# A helical minibinder against a PhoU homolog

A phenylalanine sat at the heart of this site, with a greasy patch on one side and a cluster of acidic side chains on the other. It belonged to our target, the phosphate-specific transport system accessory protein PhoU homolog from Burkholderia sp. Nothing here was measured: every structure and every effect on binding was computed.

The target sequence: MIDKHLSSQFDADLESVCAQMLEMGRLVKMQVTDAMDALNHLDAQAAQRVMRNEQRINTLEIDIDQECSNIIVRRQPAARDLRLLMAISKIITDLERVGDEAEKIAVCTQRLTQAGAQPHLMDGSALKQAGAMAISMLHRALESFMHLDTAATAQIVRDDCVINEAFHAFVRTLITYMKEDTQMISTGLDYLSAAKAIERIGDHATNLAEFTIYIVKGTDVRHISPEQLAQEALC

The starting minibinder, 66 residues long: GGSRKAALRAKQARIEEMMYDVMMAVARVKGRTDLVREIERAKREGKRKNEVLALLWQRTKAEVDA

The two are predicted to dock like this:
Amino acid sequence: MIDKHLSSQFDADLESVCAQMLEMGRLVKMQVTDAMDALNHLDAQAAQRVMRNEQRINTLEIDIDQECSNIIVRRQPAARDLRLLMAISKIITDLERVGDEAEKIAVCTQRLTQAGAQPHLMDGSALKQAGAMAISMLHRALESFMHLDTAATAQIVRDDCVINEAFHAFVRTLITYMKEDTQMISTGLDYLSAAKAIERIGDHATNLAEFTIYIVKGTDVRHISPEQLAQEALC
Amino acid sequence: GGSRKAALRAKQARIEEMMYDVMMAVARVKGRTDLVREIERAKREGKRKNEVLALLWQRTKAEVDA
């Protein structure tokens, strides 16, 4: 009787911390979306809202990490439950870093707006497309965790190549732009900083997807090739 | 293939090369032949490391702000 009652409290504890992690994921995804919208339209007020909301992400990370530790000490979980709690602790680190990158994009937007920049460099750009891909990857990684479904992981990792190629295309365009108009070099370097932030968001999204594989299979896949990762995800 | 760690290193090396290309473009536009030579030397030596790249990046940004 007491053991069943304590076991029911353990299930509630796990469900609560998973729900908090998913809420953190929702907030971080919203921050990246809002940061990209601010950058695409050079909207300084939207960028300022992104920066004000960063504190909520930091608070959630601290609270979730503390709760994971408390559950481990209190319940002494084993096997899959321990892997889940350890993965959540690592996932919230990557989510917080995605929040940091969204904040960097917002700061770039403020600098670009203060400089009187026009959004011509973003129109039809590979960088705008890379931002949309990073948001899509983040969304699919969170869905993968929610359902403990690893089928999408290989494609998420392959889609990171799309971001990398878009980054390289943007840099080539930036170099041409700076050579033809030296007054635009400062603006270009601000866009480069945003491009690096977008590339890093893609990296974090792949880490998130890989932690779902760790929960499901007990395999740390962060150090295997994309081909091996696809094979692991389908088994 | 190799490992995901090796793939990440290759990705970072390609990003570093692009950062050198940006720094070179800025240095040439600003007429800083001393900075052009330092960037070429660092690129040819194929090393160094985040510290060298970070220092060259700061000097390149200083040219933009001047």

Every substitution was made in the binder, and each variant was compared with the working design, the best one up to that point.

## Helix 1 and the polar side of the site

We began with Arg4Lys and Arg14His. Arg4 had formed a salt bridge with target Glu210 and a hydrogen bond to the backbone of target Arg222, while Arg14 had hydrogen-bonded to target His168. The pair was predicted to destabilize the complex. No reliable pose emerged, so the contacts offered no explanation.

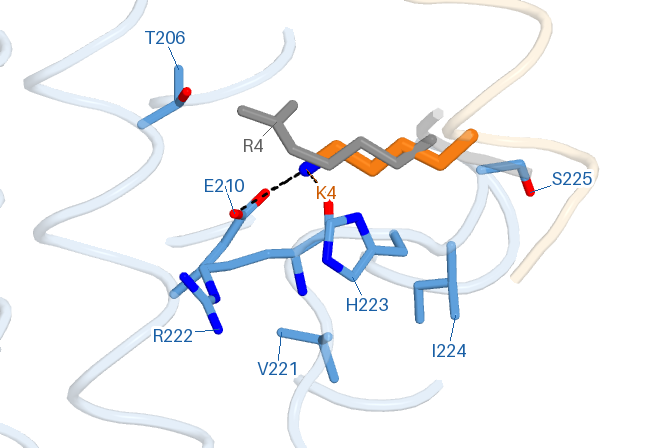
Arg4Lys near target Glu210 and Arg222, with the old side chain gray, the new one orange and target residues blue. In every panel, a dashed line is a polar contact in that particular model; the text counts only contacts that most of the models share.

Next came Met18Gln, where methionine had rested against target His168 and Val171, and Val64Leu on helix 3, where valine had touched target Ile185, Ser186 and Leu189. The binder was expected to bind about as well as before. Its placement was uncertain, and we kept the starting design.

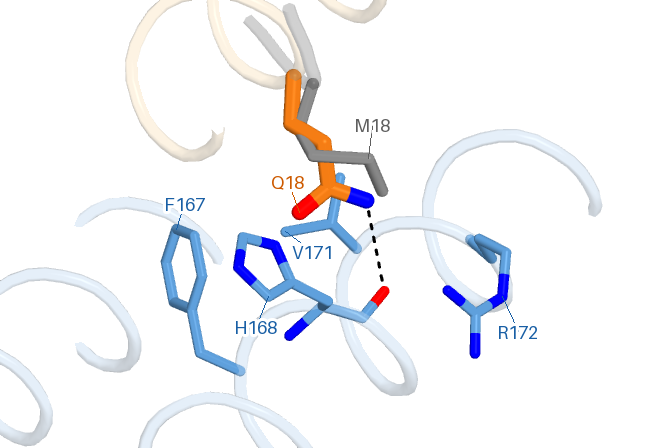
Met18Gln beside target His168 and Val171.

Arg14Asn and Met18Asp replaced both binder neighbors of target His168. Predicted affinity rose sharply, and this became the working design. Asn14 made no lasting contact, but Asp18 lay against target Phe167 and Val171, hydrogen-bonded to His168 and formed a salt bridge with Arg172. Less bulk and less positive charge near that arginine may have helped, though neither substitution could be credited alone.

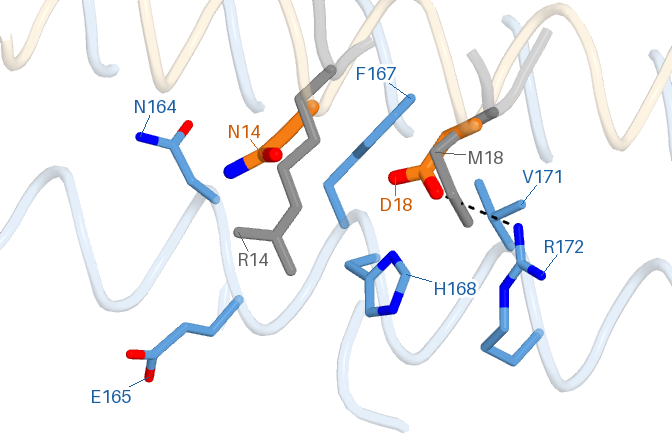
Arg14Asn and Met18Asp with target Phe167, His168, Val171 and Arg172.

Lys11Arg came with Val64Leu. Lys11 had paired with the target's acidic cluster of Asp160, Glu199 and Asp203, and Val64 had touched target Ile185, Ser186 and Leu189. The prediction was a loss of affinity. Arg11 reached only Asp160, and Leu64 only Ile185. Lysine's compact charged tip perhaps fitted among the carboxylates better than arginine's broad one, although the leucine may have contributed.

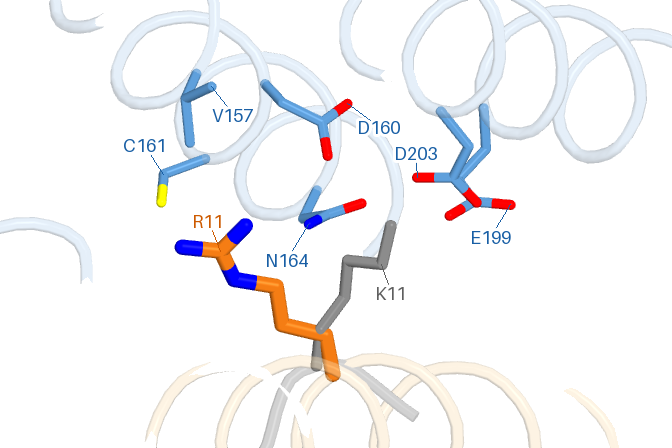
Lys11Arg at target Asp160, Glu199 and Asp203.

## Helix 1 and the hydrophobic patch

Val22Ile and Val26Ile each added a carbon. Val22 had met target Val171, Ile175 and Leu192, and Val26 had met target Met178 and Ile185. With both introduced, we saw looser modelled binding. Ile22 also reached target Leu174 and Ile26 target Leu189, but binder Val29 lost target Ile185. The extra contacts may have come at the price of crowding.

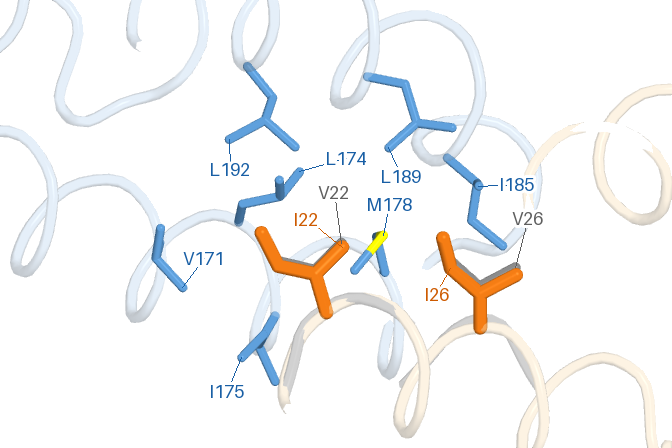
Val22Ile and Val26Ile against target Leu174, Ile175, Met178 and Leu192.

Asp18Ser removed the charge facing target Arg172, and Val29Ala trimmed a side chain touching target Thr182 and Ile185. The computed complex was far less stable. Ser18 still hydrogen-bonded to target His168, but Ala29 only grazed its partners, and binder Ala25 and Val26 lost target Ile175 and Met178, respectively. Weakened packing at that end of the helix was one plausible cause.

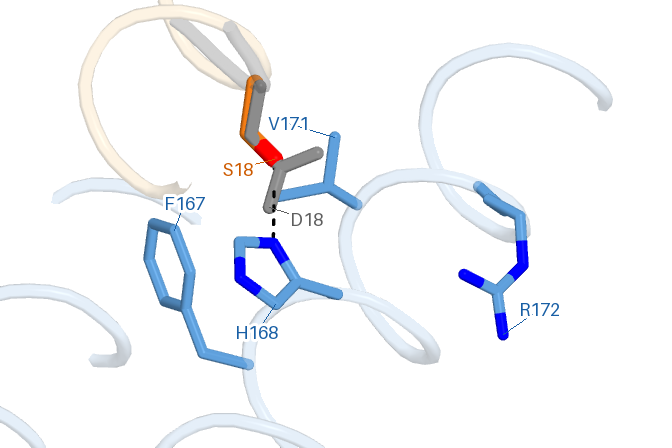
Asp18Ser beside target His168, Val171 and Arg172.

Then came Ile15Val and Met19Tyr. Ile15 had lain against target Phe167 and Glu199, and Met19 against target Leu192 and Lys196. The variant was predicted to bind about equally well and was not kept. Tyr19 added Phe167 to the methionine's contacts and Val15 moved to Lys196, while binder Arg4 and Lys11 lost their salt bridges to target Glu210 and Glu199. Gains and losses may have cancelled.

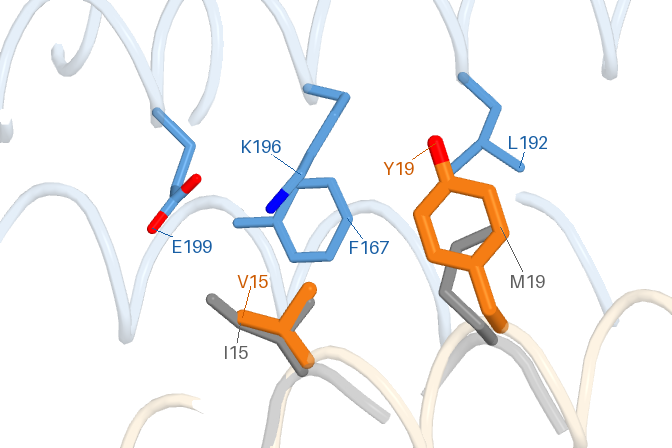
Ile15Val and Met19Tyr with target Phe167, Leu192, Lys196 and Glu199.

Val26Phe, on its own, put a ring where valine had touched target Met178 and Ile185. Computed affinity fell far below that of the working design. There was no trustworthy pose to inspect, but the ring was probably too large for the space.

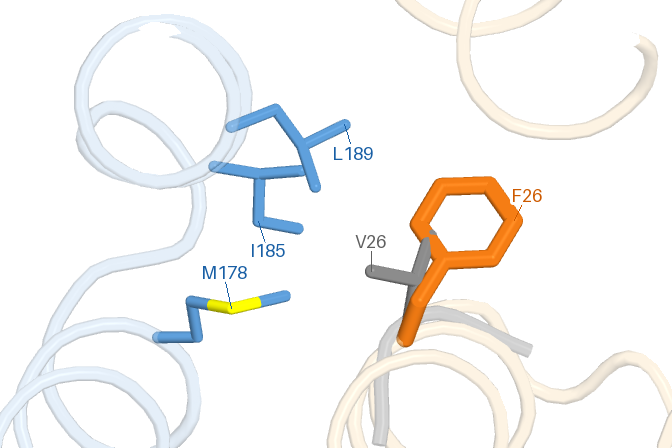
Val26Phe among target Met178, Ile185 and Leu189.

## Along the length of helix 1

Arg4Glu reversed the charge paired with target Glu210, and Lys30Trp replaced a residue with no regular partner. The result was a large predicted loss of affinity. The binder could not be placed with confidence. Repulsion from Glu210 was a reasonable guess, though the tryptophan's share was unknown.

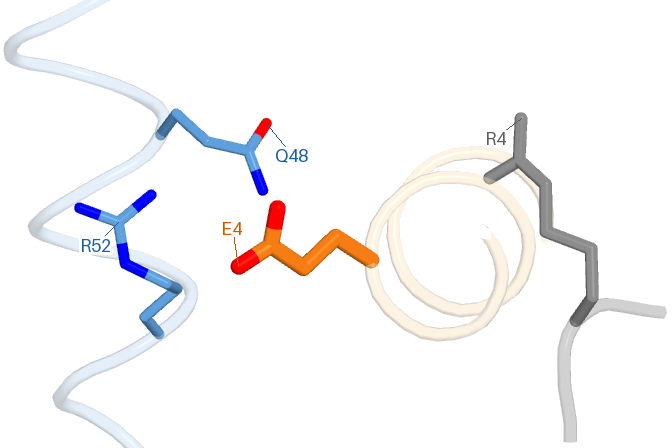
Arg4Glu, with the old binder laid onto the new pose and target Gln48 and Arg52 drawn.

Lys11Arg returned at the acidic cluster, now with Asp18Met beside target His168 and Arg172. When both went in, modelled binding became much looser. No dependable pose was found. Both variants carrying Arg11 had now lost ground, and restoring a long side chain at position 18 may have added to the cost.

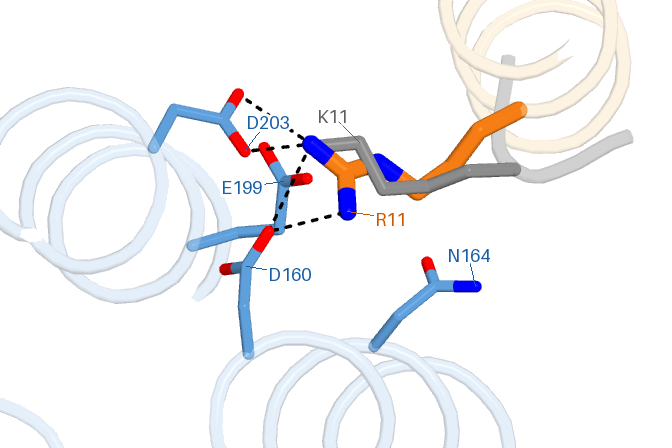
Lys11Arg with target Asp160, Asn164, Glu199 and Asp203.

Val29Leu lengthened the side chain touching target Thr182 and Ile185, while Asn50Glu changed a helix 3 residue with no persistent contact. They were predicted to stabilize the complex slightly, and both were carried forward. Leu29 lay against target Met178, Lys179 and Ile185, and Glu50 found no steady partner. Leucine's longer reach may have covered the edge of the patch better.

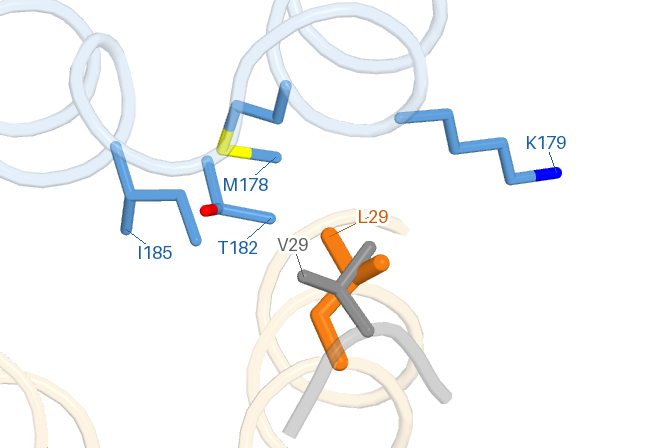
Val29Leu with target Met178, Lys179, Thr182 and Ile185.

Val22Ala shrank a residue nestled among target Val171, Leu174, Ile175 and Leu192, and Ala25Ile enlarged one touching Ile175. This binder was expected to bind far worse. Its pose was unresolved, so a cavity at position 22 and crowding at 25 remained conjectures.

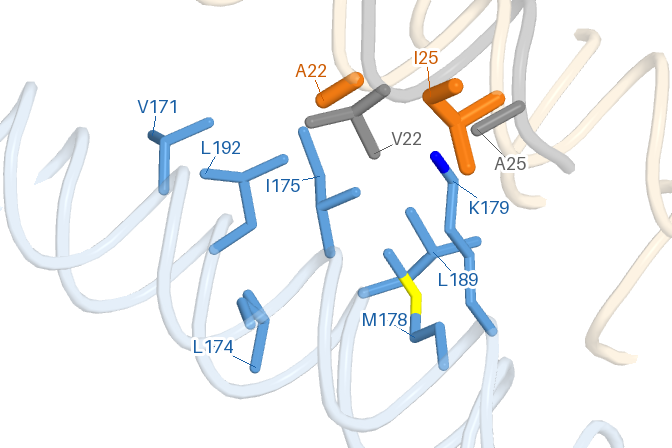
Val22Ala and Ala25Ile near target Val171, Leu174, Ile175 and Leu192.

Ala25Trp, at the contact with target Ile175, came with Val26Ile, where valine had touched target Met178, Ile185 and Leu189. Predicted affinity decreased relative to the working design. Trp25 reached target Met178, Lys179 and Ile185, but Ile26 lost Met178, and binder Ile15 and Asp18 lost target Phe167. The added bulk may have levered the helix out of its seat.

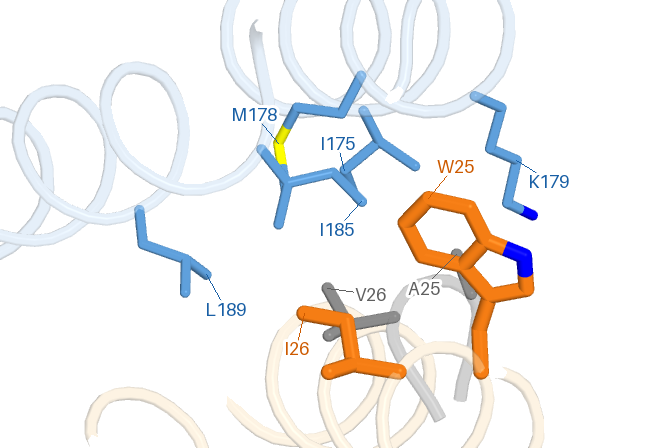
Ala25Trp and Val26Ile with target Ile175, Met178, Lys179 and Ile185.

## Helix 3 and the middle of the site

Lys49Ala and Arg59Val removed positive charges from helix 3, neither in regular contact with the target. The prediction was a gain in affinity, and this became the working design. The new residues also lacked steady contacts, but binder Glu50 now formed salt bridges with target Lys104 and Arg200, and binder Lys61 no longer sat close to target Arg111. The benefit was presumably indirect, with a less positive helix suiting a basic surface.

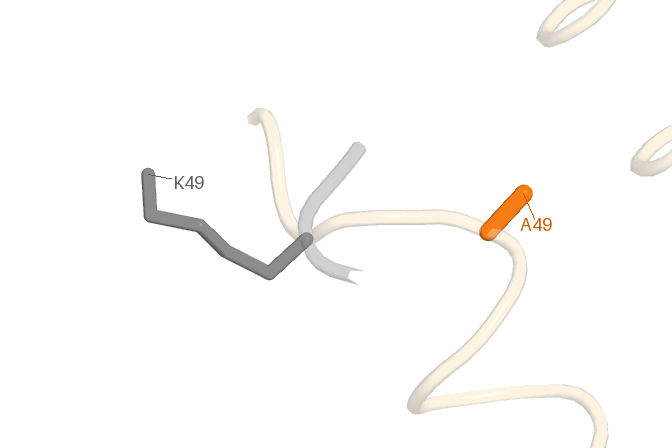
Lys49Ala, with the old binder laid onto the new pose and no target residue near enough to draw.

Trp57Arg replaced a ring that had leaned on target Arg111 and Leu189 and hydrogen-bonded to target Asp190. With it introduced, modelled binding held roughly steady, so tryptophan stayed. Arg57 kept Leu189 and formed a salt bridge with Asp190, but its charge lay near Arg111. Attraction and repulsion probably offset each other.

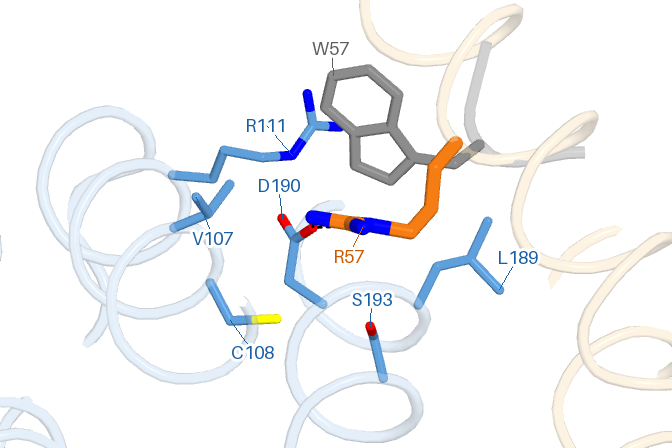
Trp57Arg among target Arg111, Leu189, Asp190 and Ser193.

Asp18Ala removed the carboxylate that had bonded to target His168 and Arg172. It was predicted to stabilize the complex, and it was kept. Ala18 touched only target Val171, so the contacts alone did not explain the gain. Perhaps aspartate's bonds had not repaid the cost of stripping water from its charge. In hindsight, the earlier loss with serine may have owed more to its companion, Val29Ala.

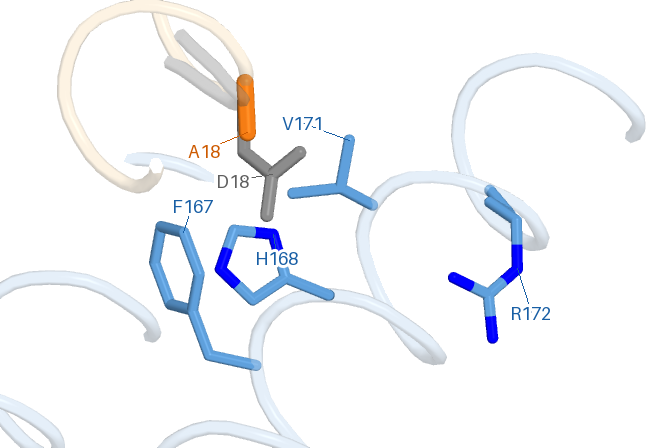
Asp18Ala beside target Phe167, His168, Val171 and Arg172.

## The whole interface

That variant was the best overall, with a confidently modelled interface and predicted binding far better than at the start. It carried Arg14Asn, Met18Ala, Val29Leu, Lys49Ala, Asn50Glu and Arg59Val.

Its sequence: GGSRKAALRAKQANIEEAMYDVMMAVARLKGRTDLVREIERAKREGKRAEEVLALLWQVTKAEVDA

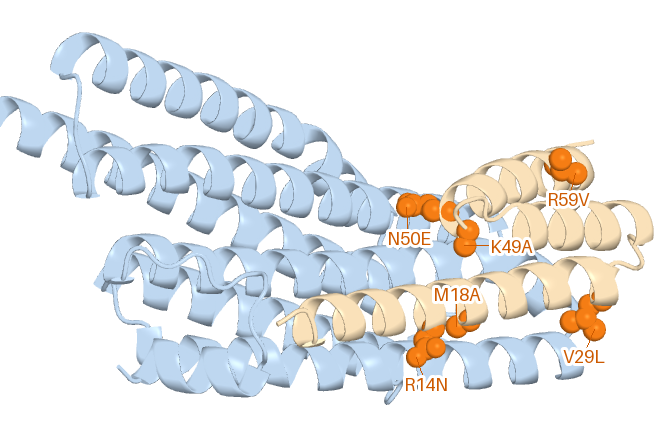
The final complex, with the target pale blue, the binder pale orange and side chains that differ from the start as orange spheres.

So what did this target want? On helix 1, the predictions favored keeping Arg4 against target Glu210 and Lys11 in the acidic cluster, followed by a hydrophobic stripe. In that stripe, binder Ile15 covered target Phe167, binder Met19 and Val22 met target Leu192, and binder Val26 and Leu29 met target Met178, with small alanines at positions 18 and 25. On helix 3, they favored Leu53, Leu56 and Trp57 around target Leu189, Glu50 facing target Lys104 and Arg200, and fewer spare positive charges.

The predictions argued most directly against an aromatic ring at binder position 26. From paired substitutions, they also cautioned against bulk at 25, resizing Val22, shrinking 29, and replacing Arg4 or Lys11. A salt bridge was no guarantee of a gain: at position 18, they preferred a plain methyl group.